# Remodeling a helical minibinder against a SWIM-type domain-containing protein

The target is a SWIM-type domain-containing protein from bats (Chiroptera), possibly a single domain of it. The binder is a 76-residue helical minibinder.

Target sequence: MADALAAVTLPTVVEELLNEMAAAVQESARIPDEHLLSLKFIFGSSAIQALDLVDQQSVTLISSPSGRQVYQVLGSSGKTYICLASCHYCSCPAFAFSVLRKSDSLLCKHLLAVYLSQVMRTCQQLSVSDKQLTEILMQKKQKA

Starting binder sequence: DEDDEVRRARRLLKALKKSPSSSLLMKIFKVVAERDGEPDKIEEVERADSEEAEDLVYDYLLDRLMKDIRKEKRRN

A model of the two together, with the target as the first chain:
Amino acid sequence: MADALAAVTLPTVVEELLNEMAAAVQESARIPDEHLLSLKFIFGSSAIQALDLVDQQSVTLISSPSGRQVYQVLGSSGKTYICLASCHYCSCPAFAFSVLRKSDSLLCKHLLAVYLSQVMRTCQQLSVSDKQLTEILMQKKQKA
Amino acid sequence: DEDDEVRRARRLLKALKKSPSSSLLMKIFKVVAERDGEPDKIEEVERADSEEAEDLVYDYLLDRLMKDIRKEKRRN
Repeated sequence: MADALAAVTLPTVVEELLNEMAAAVQESARIPDEHLLSLKFIFGSSAIQALDLVDQQSVTLISSPSGRQVYQVLGSSGKTYICLASCHYCSCPAFAFSVLRKSDSLLCKHLLAVYLSQVMRTCQQLSVSDKQLTEILMQKKQKA
Repeated sequence: DEDDEVRRARRLLKALKKSPSSSLLMKIFKVVAERDGEPDKIEEVERADSEEAEDLVYDYLLDRLMKDIRKEKRRN
């Protein structure tokens, strides 16, 4: 069972690309056009949608005193999704269907946006209580 | 115009070839070619020597990019 969780890993091409983008952003504060091209080759229209989410400040890192952290992504519909970057998970229907079930896509756009926000260091940050974090993880009613 | 777009495309692909992760272009090619349903092209690249393989990959990705550019122009 522990091996099954470890088997859900980022494909090597994505991991290498994210590392190169992070290095480039550290040097020049922007993602070079050649890496944007790579994203488009790999992810198609999802790359554009993920970049839009990053530009719109739609990705928030939520932290609590216990040290637990989750990412929340605000979709264009106003609905929010929970992403667990450390285990490459997103609560959205596209992750469940296209990523896990059909294996058509390497990542959903929300999880890609999380990784791009990490690369660009543009993630919103929100500190909450441990109780509030538990409520978010239990998918209790979201504020509009 | 088209000549400017081709020069830009060639420049970007050359930049990817020179990345610190020298295998990145090859890995991108395999993702794209597999999605395109081109297993024969992947096999051709895998059997080629390193210089020929790089040329085949470069040409494949450039052609793919040019098809996208032409498709965008038809909408205008």

Structures and outcomes here are all computed, not measured: a structure prediction model expects these effects, and real binding may differ.

## The site

The target presents two helical stretches. One carries T12, V13, E16, L17 and E20; the other runs from D33 to I42. Greasy side chains (V13, L17, L37, F41, I42) sit among acidic ones (E16, E20, D33, E34), with K40 a nearby positive charge.

In the starting model, binder helix 1 lays L12 and L13 over L37, with L12 also reaching D33 and E34, while R8 forms a salt bridge with D33. On helix 2, L24 meets L17, K27 pairs with E16, I28 sits against S38, F41 and I42, and the R35 side chain hydrogen-bonds to the backbone of F41 and I42. Helix 4 adds L61 against F41 and L65 against L37. Each variant below is compared with the reference, the best design so far.

## K14R/A15R

Both substitutions are on helix 1. K14 has no steady target contact, and A15 rests against target E34. The affinity conferred by K14R/A15R is predicted to exceed that of the starting design. R15 still packs against E34 and now forms a salt bridge with it, while R14 remains without a steady contact. Opposite charges meeting at E34 plausibly explain the gain, though the two changes were not separated. The reference now carries R14 and R15.

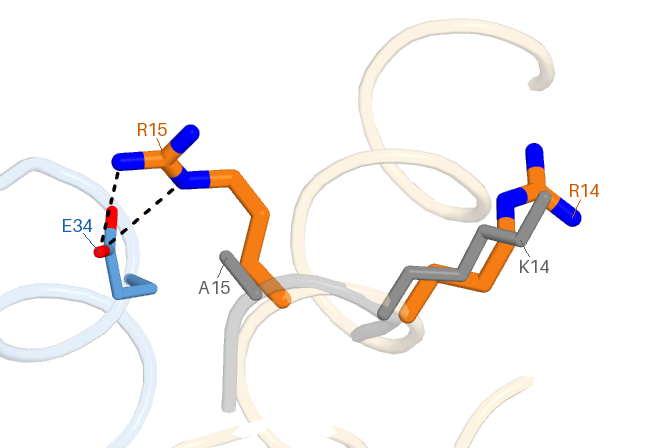
Close-up of K14R/A15R with target residue E34; the old side chains are gray, the new ones orange and the target blue. Each close-up shows one of several predicted models, with close polar atoms joined by dashes; the text follows the consensus of the predictions, so the two can differ.

## L16M/D40E

L16, on helix 1, packs against target E34; D40, on helix 3, touches nothing steadily. Against the target, the L16M/D40E form is predicted to perform worse than the reference. M16 reaches L37 as well as E34, but L12 loses its contact with L37 and S21 its hydrogen bond to E16. The new methionine contact probably doesn't repay those losses. The reference stands.

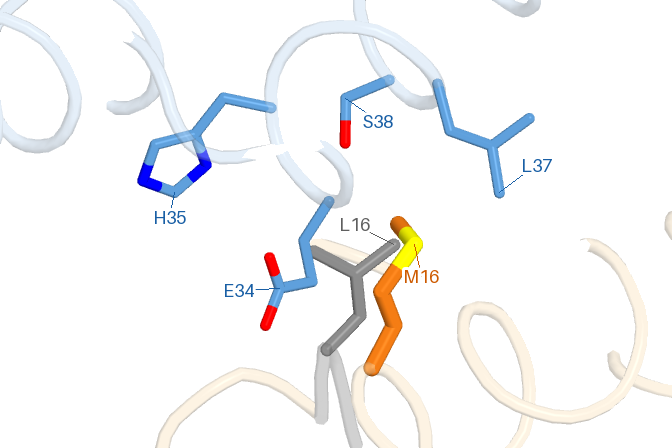
Close-up of L16M with target residues E34, H35, L37 and S38.

## L12F/L65Q

L12 packs on target D33, E34 and L37, and L65, on helix 4, packs on L37 and F41. The model expects L12F/L65Q to disfavor complex formation strongly. It finds no binding pose it can trust, so no new contacts can be read. Q65 would place a polar side chain against greasy L37 and F41, a likely contributor, but the larger F12 could matter as much. The reference is unchanged.

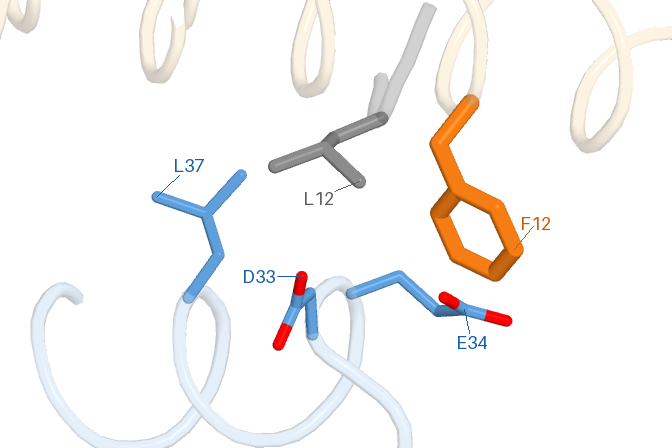
Close-up of L12F, the variant laid onto the earlier design's pose, with target residues D33, E34 and L37.

## S19I/S23G/L24F

S19, at the end of helix 1, and S23, on helix 2, make only marginal contact with target E20 and E16 respectively. L24 packs on L17. Binding after S19I/S23G/L24F is predicted to be worse than that of the reference. Yet contacts grow: I19 meets E20 and H35, and F24 spreads over V13, E16, L17 and S38, while G23 touches nothing steadily. The contacts therefore don't explain the decline, and the reference stays.

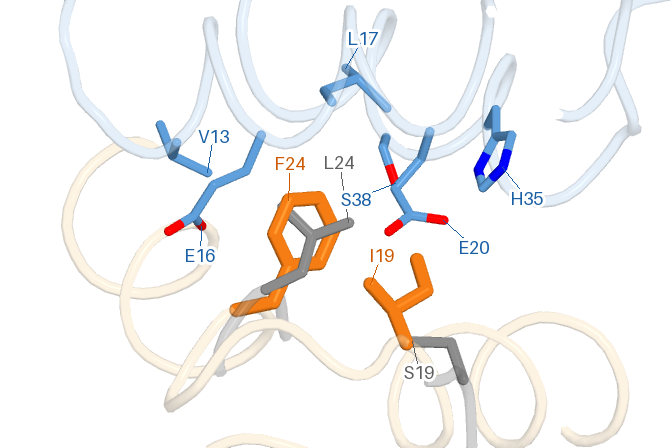
Close-up of S19I and L24F with target residues V13, E16, L17, E20, H35 and S38.

## L12Y/L24E/V32M

L12 covers target D33, E34 and L37; on helix 2, L24 packs on L17 and V32 on F41. The predicted effect of L12Y/L24E/V32M on binding is strongly negative, with no dependable placement of the binder. E24 would bring negative charge to a spot that meets greasy L17 and lies near acidic target residues, which may well hurt, but the three changes can't be told apart. The reference is kept.

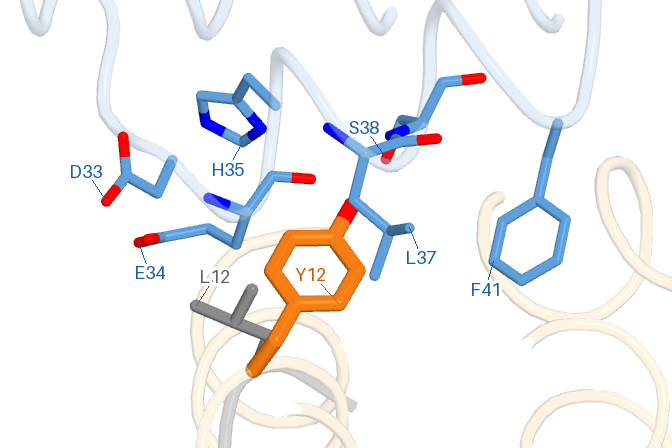
Close-up of L12Y, the variant laid onto the earlier design's pose, with target residues D33, E34, H35, L37, S38 and F41.

## R8Q/S19D/L61R

R8 holds a salt bridge with target D33, S19 grazes E20, and L61, on helix 4, packs on F41. The affinity conferred by R8Q/S19D/L61R is predicted to trail that of the reference by a wide margin. The binder shifts: Q8 loses the salt bridge, D19 lies near like-charged E34, and R61 still packs on F41. L24 gains E16, I28 gains V13 and V31 gains L10, but L12 and R15 stop packing on E34, and S21 loses its hydrogen bond to E16. Added negative charge beside an acidic surface is one likely cause. The reference remains.

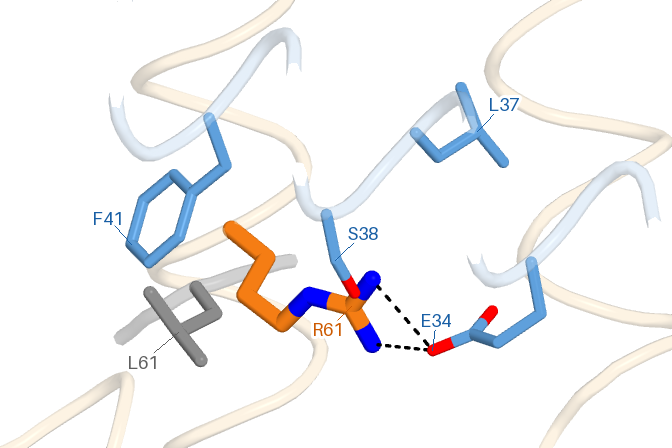
Close-up of L61R with target residues E34, L37, S38 and F41.

## R15H/I28N

R15 packs on target E34 and forms a salt bridge with it; I28 packs on S38, F41 and I42. Against the target, the R15H/I28N form is predicted to perform far worse than the reference. No reliable pose emerges. N28 would swap a greasy side chain for a polar one facing F41 and I42, a plausible source of trouble, although R15H also changes a charged contact. The reference carries on.

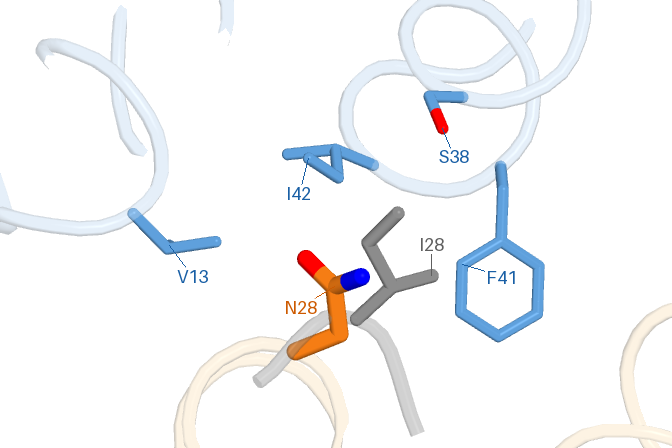
Close-up of I28N with target residues V13, S38, F41 and I42.

## R15N/L16A/L61G

R15 is paired with target E34, L16 packs on the same residue, and L61 packs on F41. The model expects R15N/L16A/L61G to disfavor complex formation by a large margin. In a shifted pose, N15 packs on and hydrogen-bonds to D33, while A16 and G61 have only faint contact with the target. L12 trades E34 and L37 for L36, L24 gains E16, S22 gains a hydrogen bond to E34, and R8 loses its salt bridge. Cutting back two leucines probably weakens the greasy contact. The reference is retained.

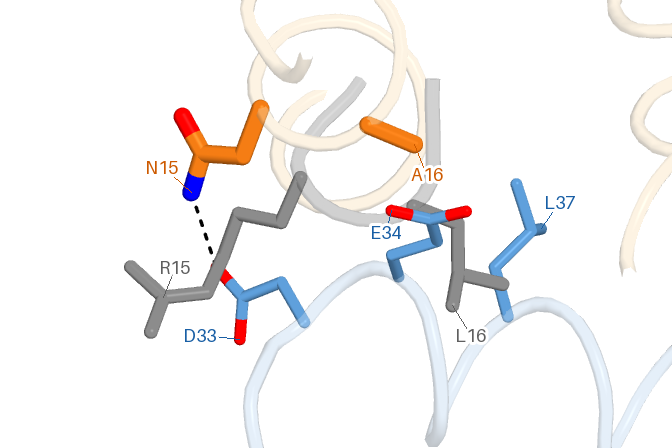
Close-up of R15N and L16A, the old binder laid onto the new pose, with target residues D33, E34 and L37.

## R8N/R15Q/R35E

Three arginines change: R8 pairs with target D33, R15 with E34, and the R35 side chain hydrogen-bonds to the backbone of F41 and I42. Binding after R8N/R15Q/R35E is predicted to be far worse than that of the reference. N8 has no steady contact, Q15 keeps only its packing on E34, E35 has slight contact with F41 and I42, and L24 leaves L17. Removing positive charge opposite an acidic surface likely costs binding, though the shares are unknown. The reference holds.

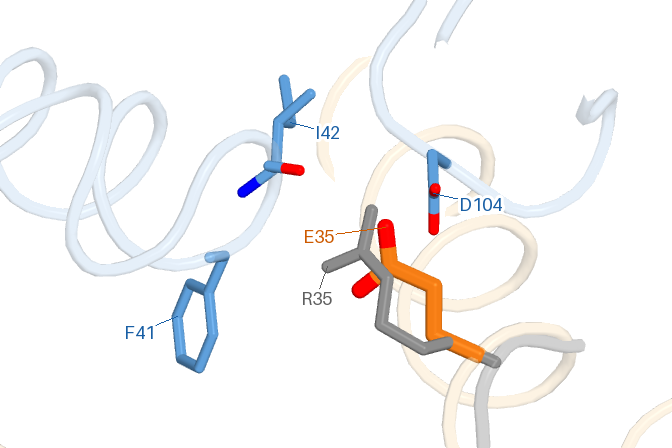
Close-up of R35E with target residues F41, I42 and D104.

## R8N/L65M

R8 again starts in its salt bridge with target D33, and L65 packs on L37 and F41. The predicted effect of R8N/L65M on binding is about neutral. N8 makes no steady contact, while M65 keeps both of L65's neighbors. One greasy side chain replacing another fits that result, and the R8 salt bridge may matter little, unless M65 offsets its loss. With no gain, the reference keeps R8 and L65.

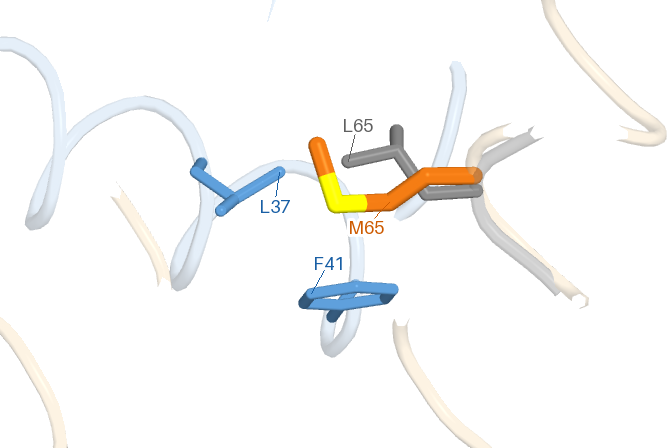
Close-up of L65M with target residues L37 and F41.

## L12N/R15Y/I28N

L12 packs on target D33, E34 and L37, R15 is paired with E34, and I28 lies against S38, F41 and I42. The affinity conferred by L12N/R15Y/I28N is predicted to fall far short of the reference's. The model can't place the complex with confidence. Two greasy side chains become polar, which probably undermines the contact with L37, F41 and I42; R15Y also removes a positive charge. The reference is untouched.

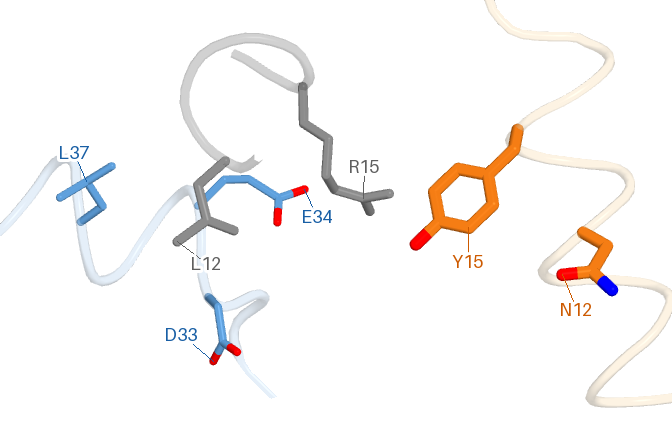
Close-up of L12N and R15Y, the variant laid onto the earlier design's pose, with target residues D33, E34 and L37.

## L12I/S21Y/I28T

L12 and I28 have the same target neighbors as before; S21, in the loop after helix 1, hydrogen-bonds to E16 and packs on E20. Against the target, the L12I/S21Y/I28T form is predicted to perform far worse than the reference. I12 keeps all of L12's neighbors. Y21 moves to E34, and T28 hydrogen-bonds to S38 but loses I42. L24 gains E34 and H35, K27 gains a salt bridge with E20, and L65 loses L37. The more polar T28 may weaken the greasy contact, but the cause isn't isolated. The reference continues.

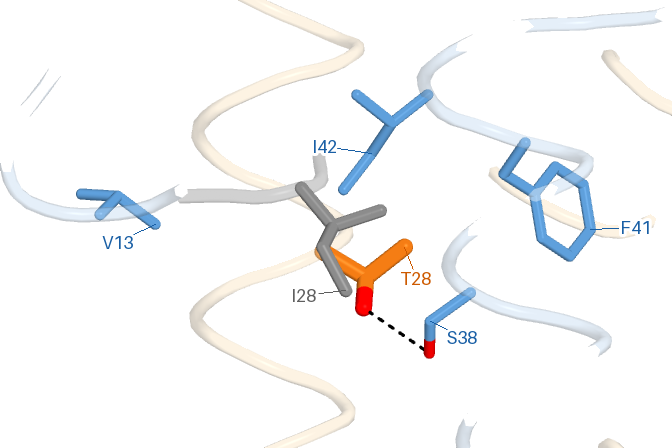
Close-up of I28T with target residues V13, S38, F41 and I42.

## K27L/L65Y/I69A

K27, on helix 2, packs on target V13 and E16 and forms a salt bridge with E16. L65 packs on L37 and F41, and I69, on helix 4, has no steady contact. The model expects K27L/L65Y/I69A to favor complex formation over the reference. L27 gives up the salt bridge but packs on T12, V13 and E16; Y65 keeps L37 and F41; A69 stays clear of the target; V31 gains V13. More greasy contact around V13 may outweigh the lost charge pair, though no single change can claim the gain. The reference now also carries L27, Y65 and A69.

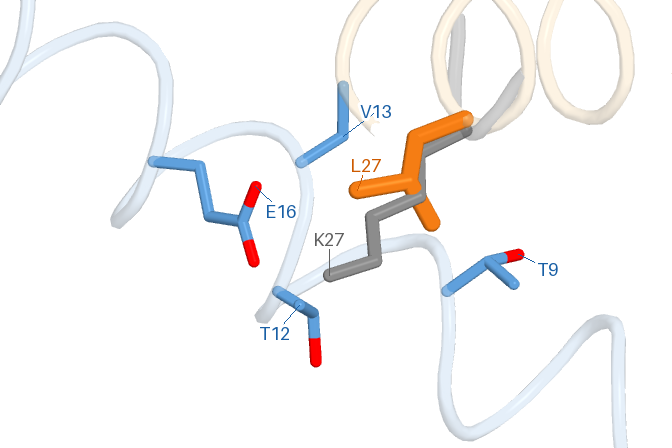
Close-up of K27L, the old binder laid onto the new pose, with target residues T9, T12, V13 and E16.

## E46F/L61I

E46, on helix 3, has no steady target contact, while L61 packs on F41. Binding after E46F/L61I is predicted to be far worse than that of the reference. There is no trustworthy pose to inspect. Isoleucine is as greasy as leucine, so polarity can't explain a problem at position 61, and the contacts don't show which substitution is responsible. The reference is preserved.

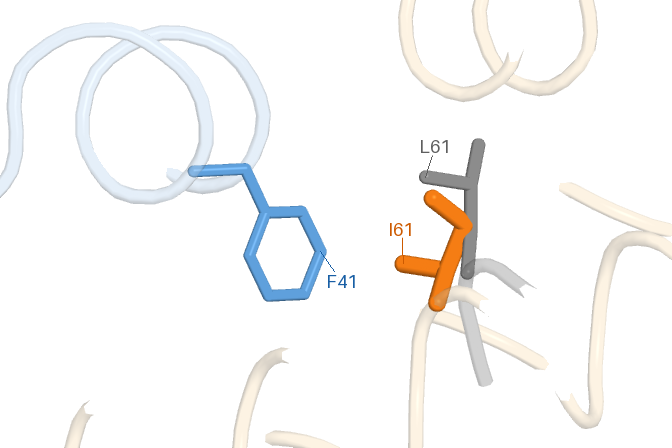
Close-up of L61I with target residue F41.

## L12H/V32E

L12 packs on target D33, E34 and L37, and V32 packs on F41. The predicted effect of L12H/V32E on binding is strongly negative, and the model offers no firm pose. Both substitutions put polar groups where greasy ones meet L37 and F41, a likely reason for the loss, though it can't be divided between them. The reference stays in place.

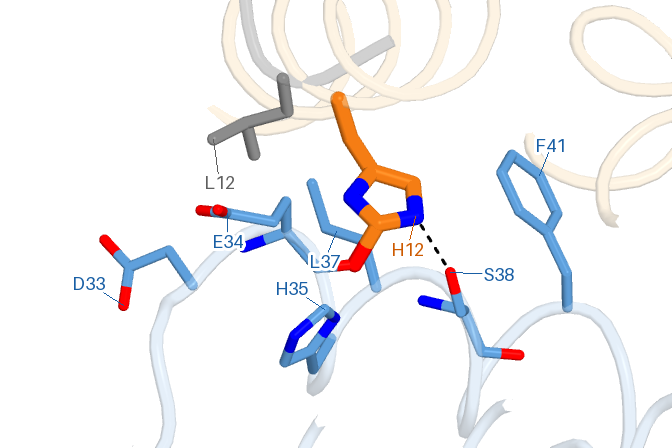
Close-up of L12H with target residues D33, E34, H35, L37, S38 and F41.

## K17V/E38A/R64F

K17, on helix 1, and E38, in a loop, touch nothing steadily; R64, on helix 4, only brushes target F41. The affinity conferred by K17V/E38A/R64F is predicted to trail that of the reference. F64 packs on F41, and binder D68 gains a salt bridge with K40, while V17 and A38 remain without steady contacts. These additions look favorable, so the contacts leave the result unexplained. The reference retains K17, E38 and R64.

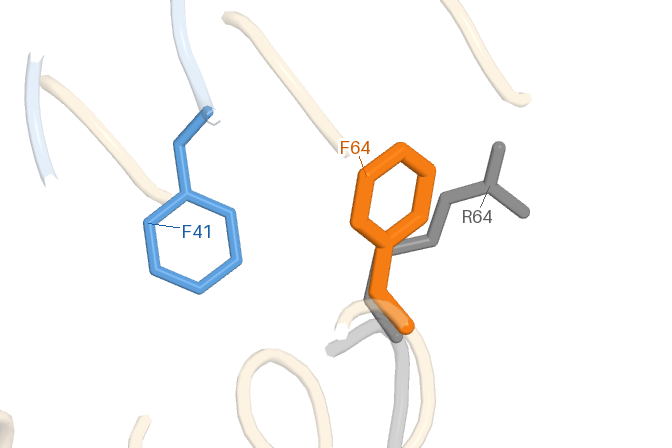
Close-up of R64F with target residue F41.

## L12F/P20G/S21I

L12 packs on target D33, E34 and L37. In the loop, P20 packs on E20, and S21 hydrogen-bonds to E16, packs on E20 and hydrogen-bonds to E20 through its backbone. Against the target, the L12F/P20G/S21I form is predicted to perform far worse than the reference, with no settled pose. I21 can't supply the side-chain hydrogen bond that S21 makes, which may contribute alongside the other two changes. The reference persists.

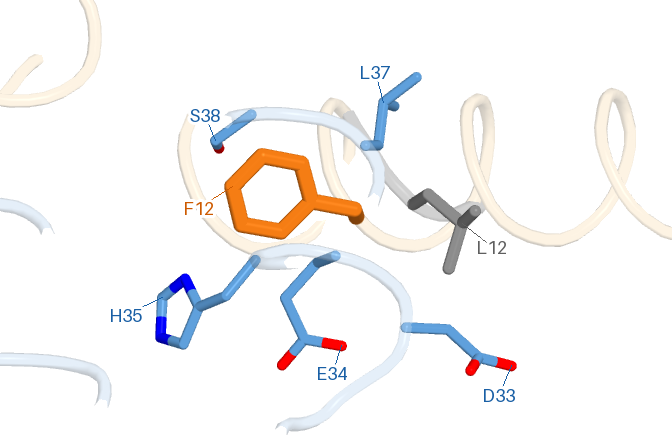
Close-up of L12F, the variant laid onto the earlier design's pose, with target residues D33, E34, H35, L37 and S38.

## R8M/I28F/Y65L

R8 forms a salt bridge with target D33, I28 packs on S38, F41 and I42, and Y65 packs on L37 and F41. The model expects R8M/I28F/Y65L to disfavor complex formation strongly, and it gives no pose worth interpreting. F28 stays greasy but is larger than isoleucine, so poor fit is possible; the contacts can't confirm it. The reference is still the design with R8, I28 and Y65.

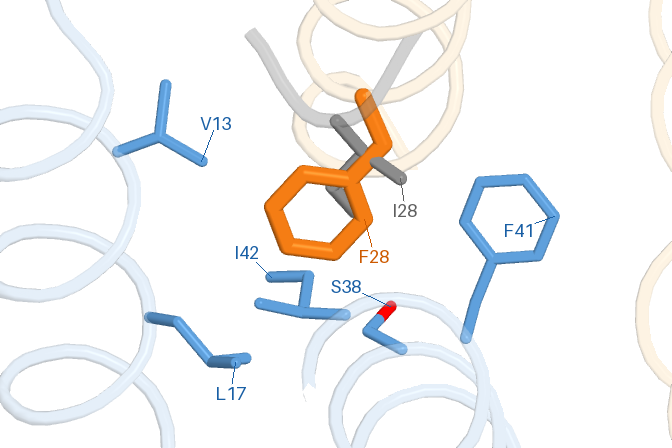
Close-up of I28F with target residues V13, L17, S38, F41 and I42.

## S19K/P20V/S23K

S19 has marginal contact with target E20, P20 packs on E20, and S23 makes no steady contact. Binding after S19K/P20V/S23K is predicted to be better than that of the reference. K19 and V20 pack on E34, and K23 packs on E16 and forms a salt bridge with it. L16 gains L37 and F41; the S21 side chain trades its hydrogen bond to E16 for one to E20 and no longer packs there; L12 loses E34. Positive lysines near acidic residues likely help, though the three changes came together. All three join the reference.

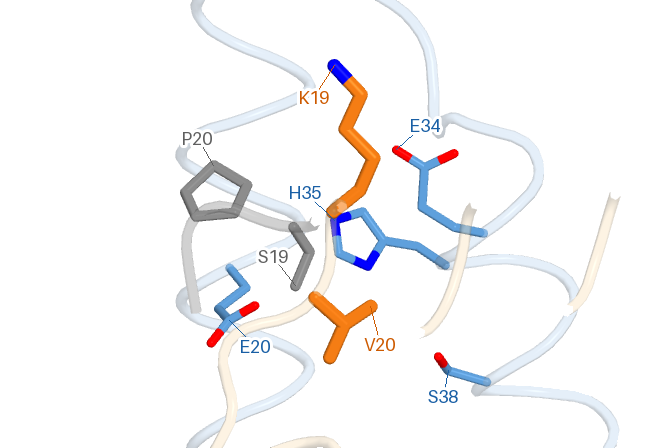
Close-up of S19K and P20V, the old binder laid onto the new pose, with target residues E20, E34, H35 and S38.

## The resulting design

The S19K/P20V/S23K variant is the overall best, built on K14R/A15R and K27L/L65Y/I69A. It is predicted to bind far better than the starting design, with a confident modelled interface.

Final binder sequence: DEDDEVRRARRLLRRLKKKVSSKLLMLIFKVVAERDGEPDKIEEVERADSEEAEDLVYDYLLDRYMKDARKEKRRN

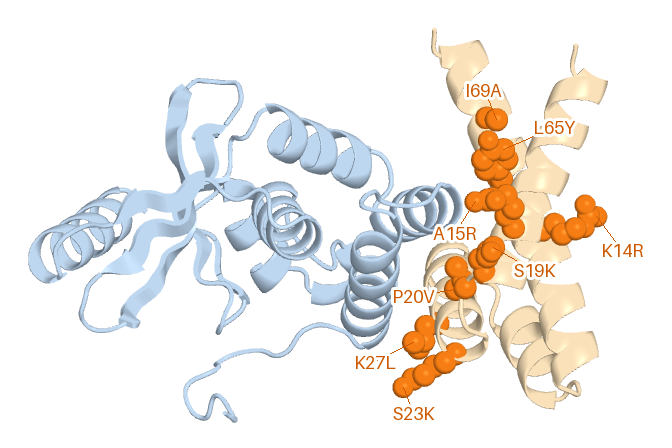
The whole final complex, with the target pale blue, the binder pale orange and the side chains that differ from the start shown as orange spheres.

## What this target wants from a binder

The predictions favor a greasy core edged with positive charge. On helix 1, L12, L13 and L16 cover target L37, with L13 and L16 also reaching F41. On helix 2, L24, L27, I28, V31 and V32 line V13, L17, F41 and I42. On helix 4, L61 and Y65 close over F41.

Leucine at 12 and isoleucine at 28 look like the safest choices. Every variant changing either one is predicted to be far worse, even when the replacement is greasy, although each also carried other changes. L61 shows the same pattern, with the same caveat. Position 65 seems more flexible: methionine appears in a roughly neutral variant and tyrosine in an improved one, while polar glutamine appears in a failed prediction.

Around the core, positive side chains suit the acidic residues. R15 pairs with E34 and K23 with E16, while K19 packs on E34. R35 is better kept for its hydrogen bonds to the backbone of F41 and I42. The salt bridge from R8 to D33 looks less essential: its loss came with little change in one variant, and it is absent from the final interface.

What the predictions advise against is negative charge facing E16, E20, D33 and E34, and polar side chains facing L37, F41 and I42. They also warn against judging by contacts alone: S19I/S23G/L24F and K17V/E38A/R64F both gained contacts, yet were predicted to bind worse.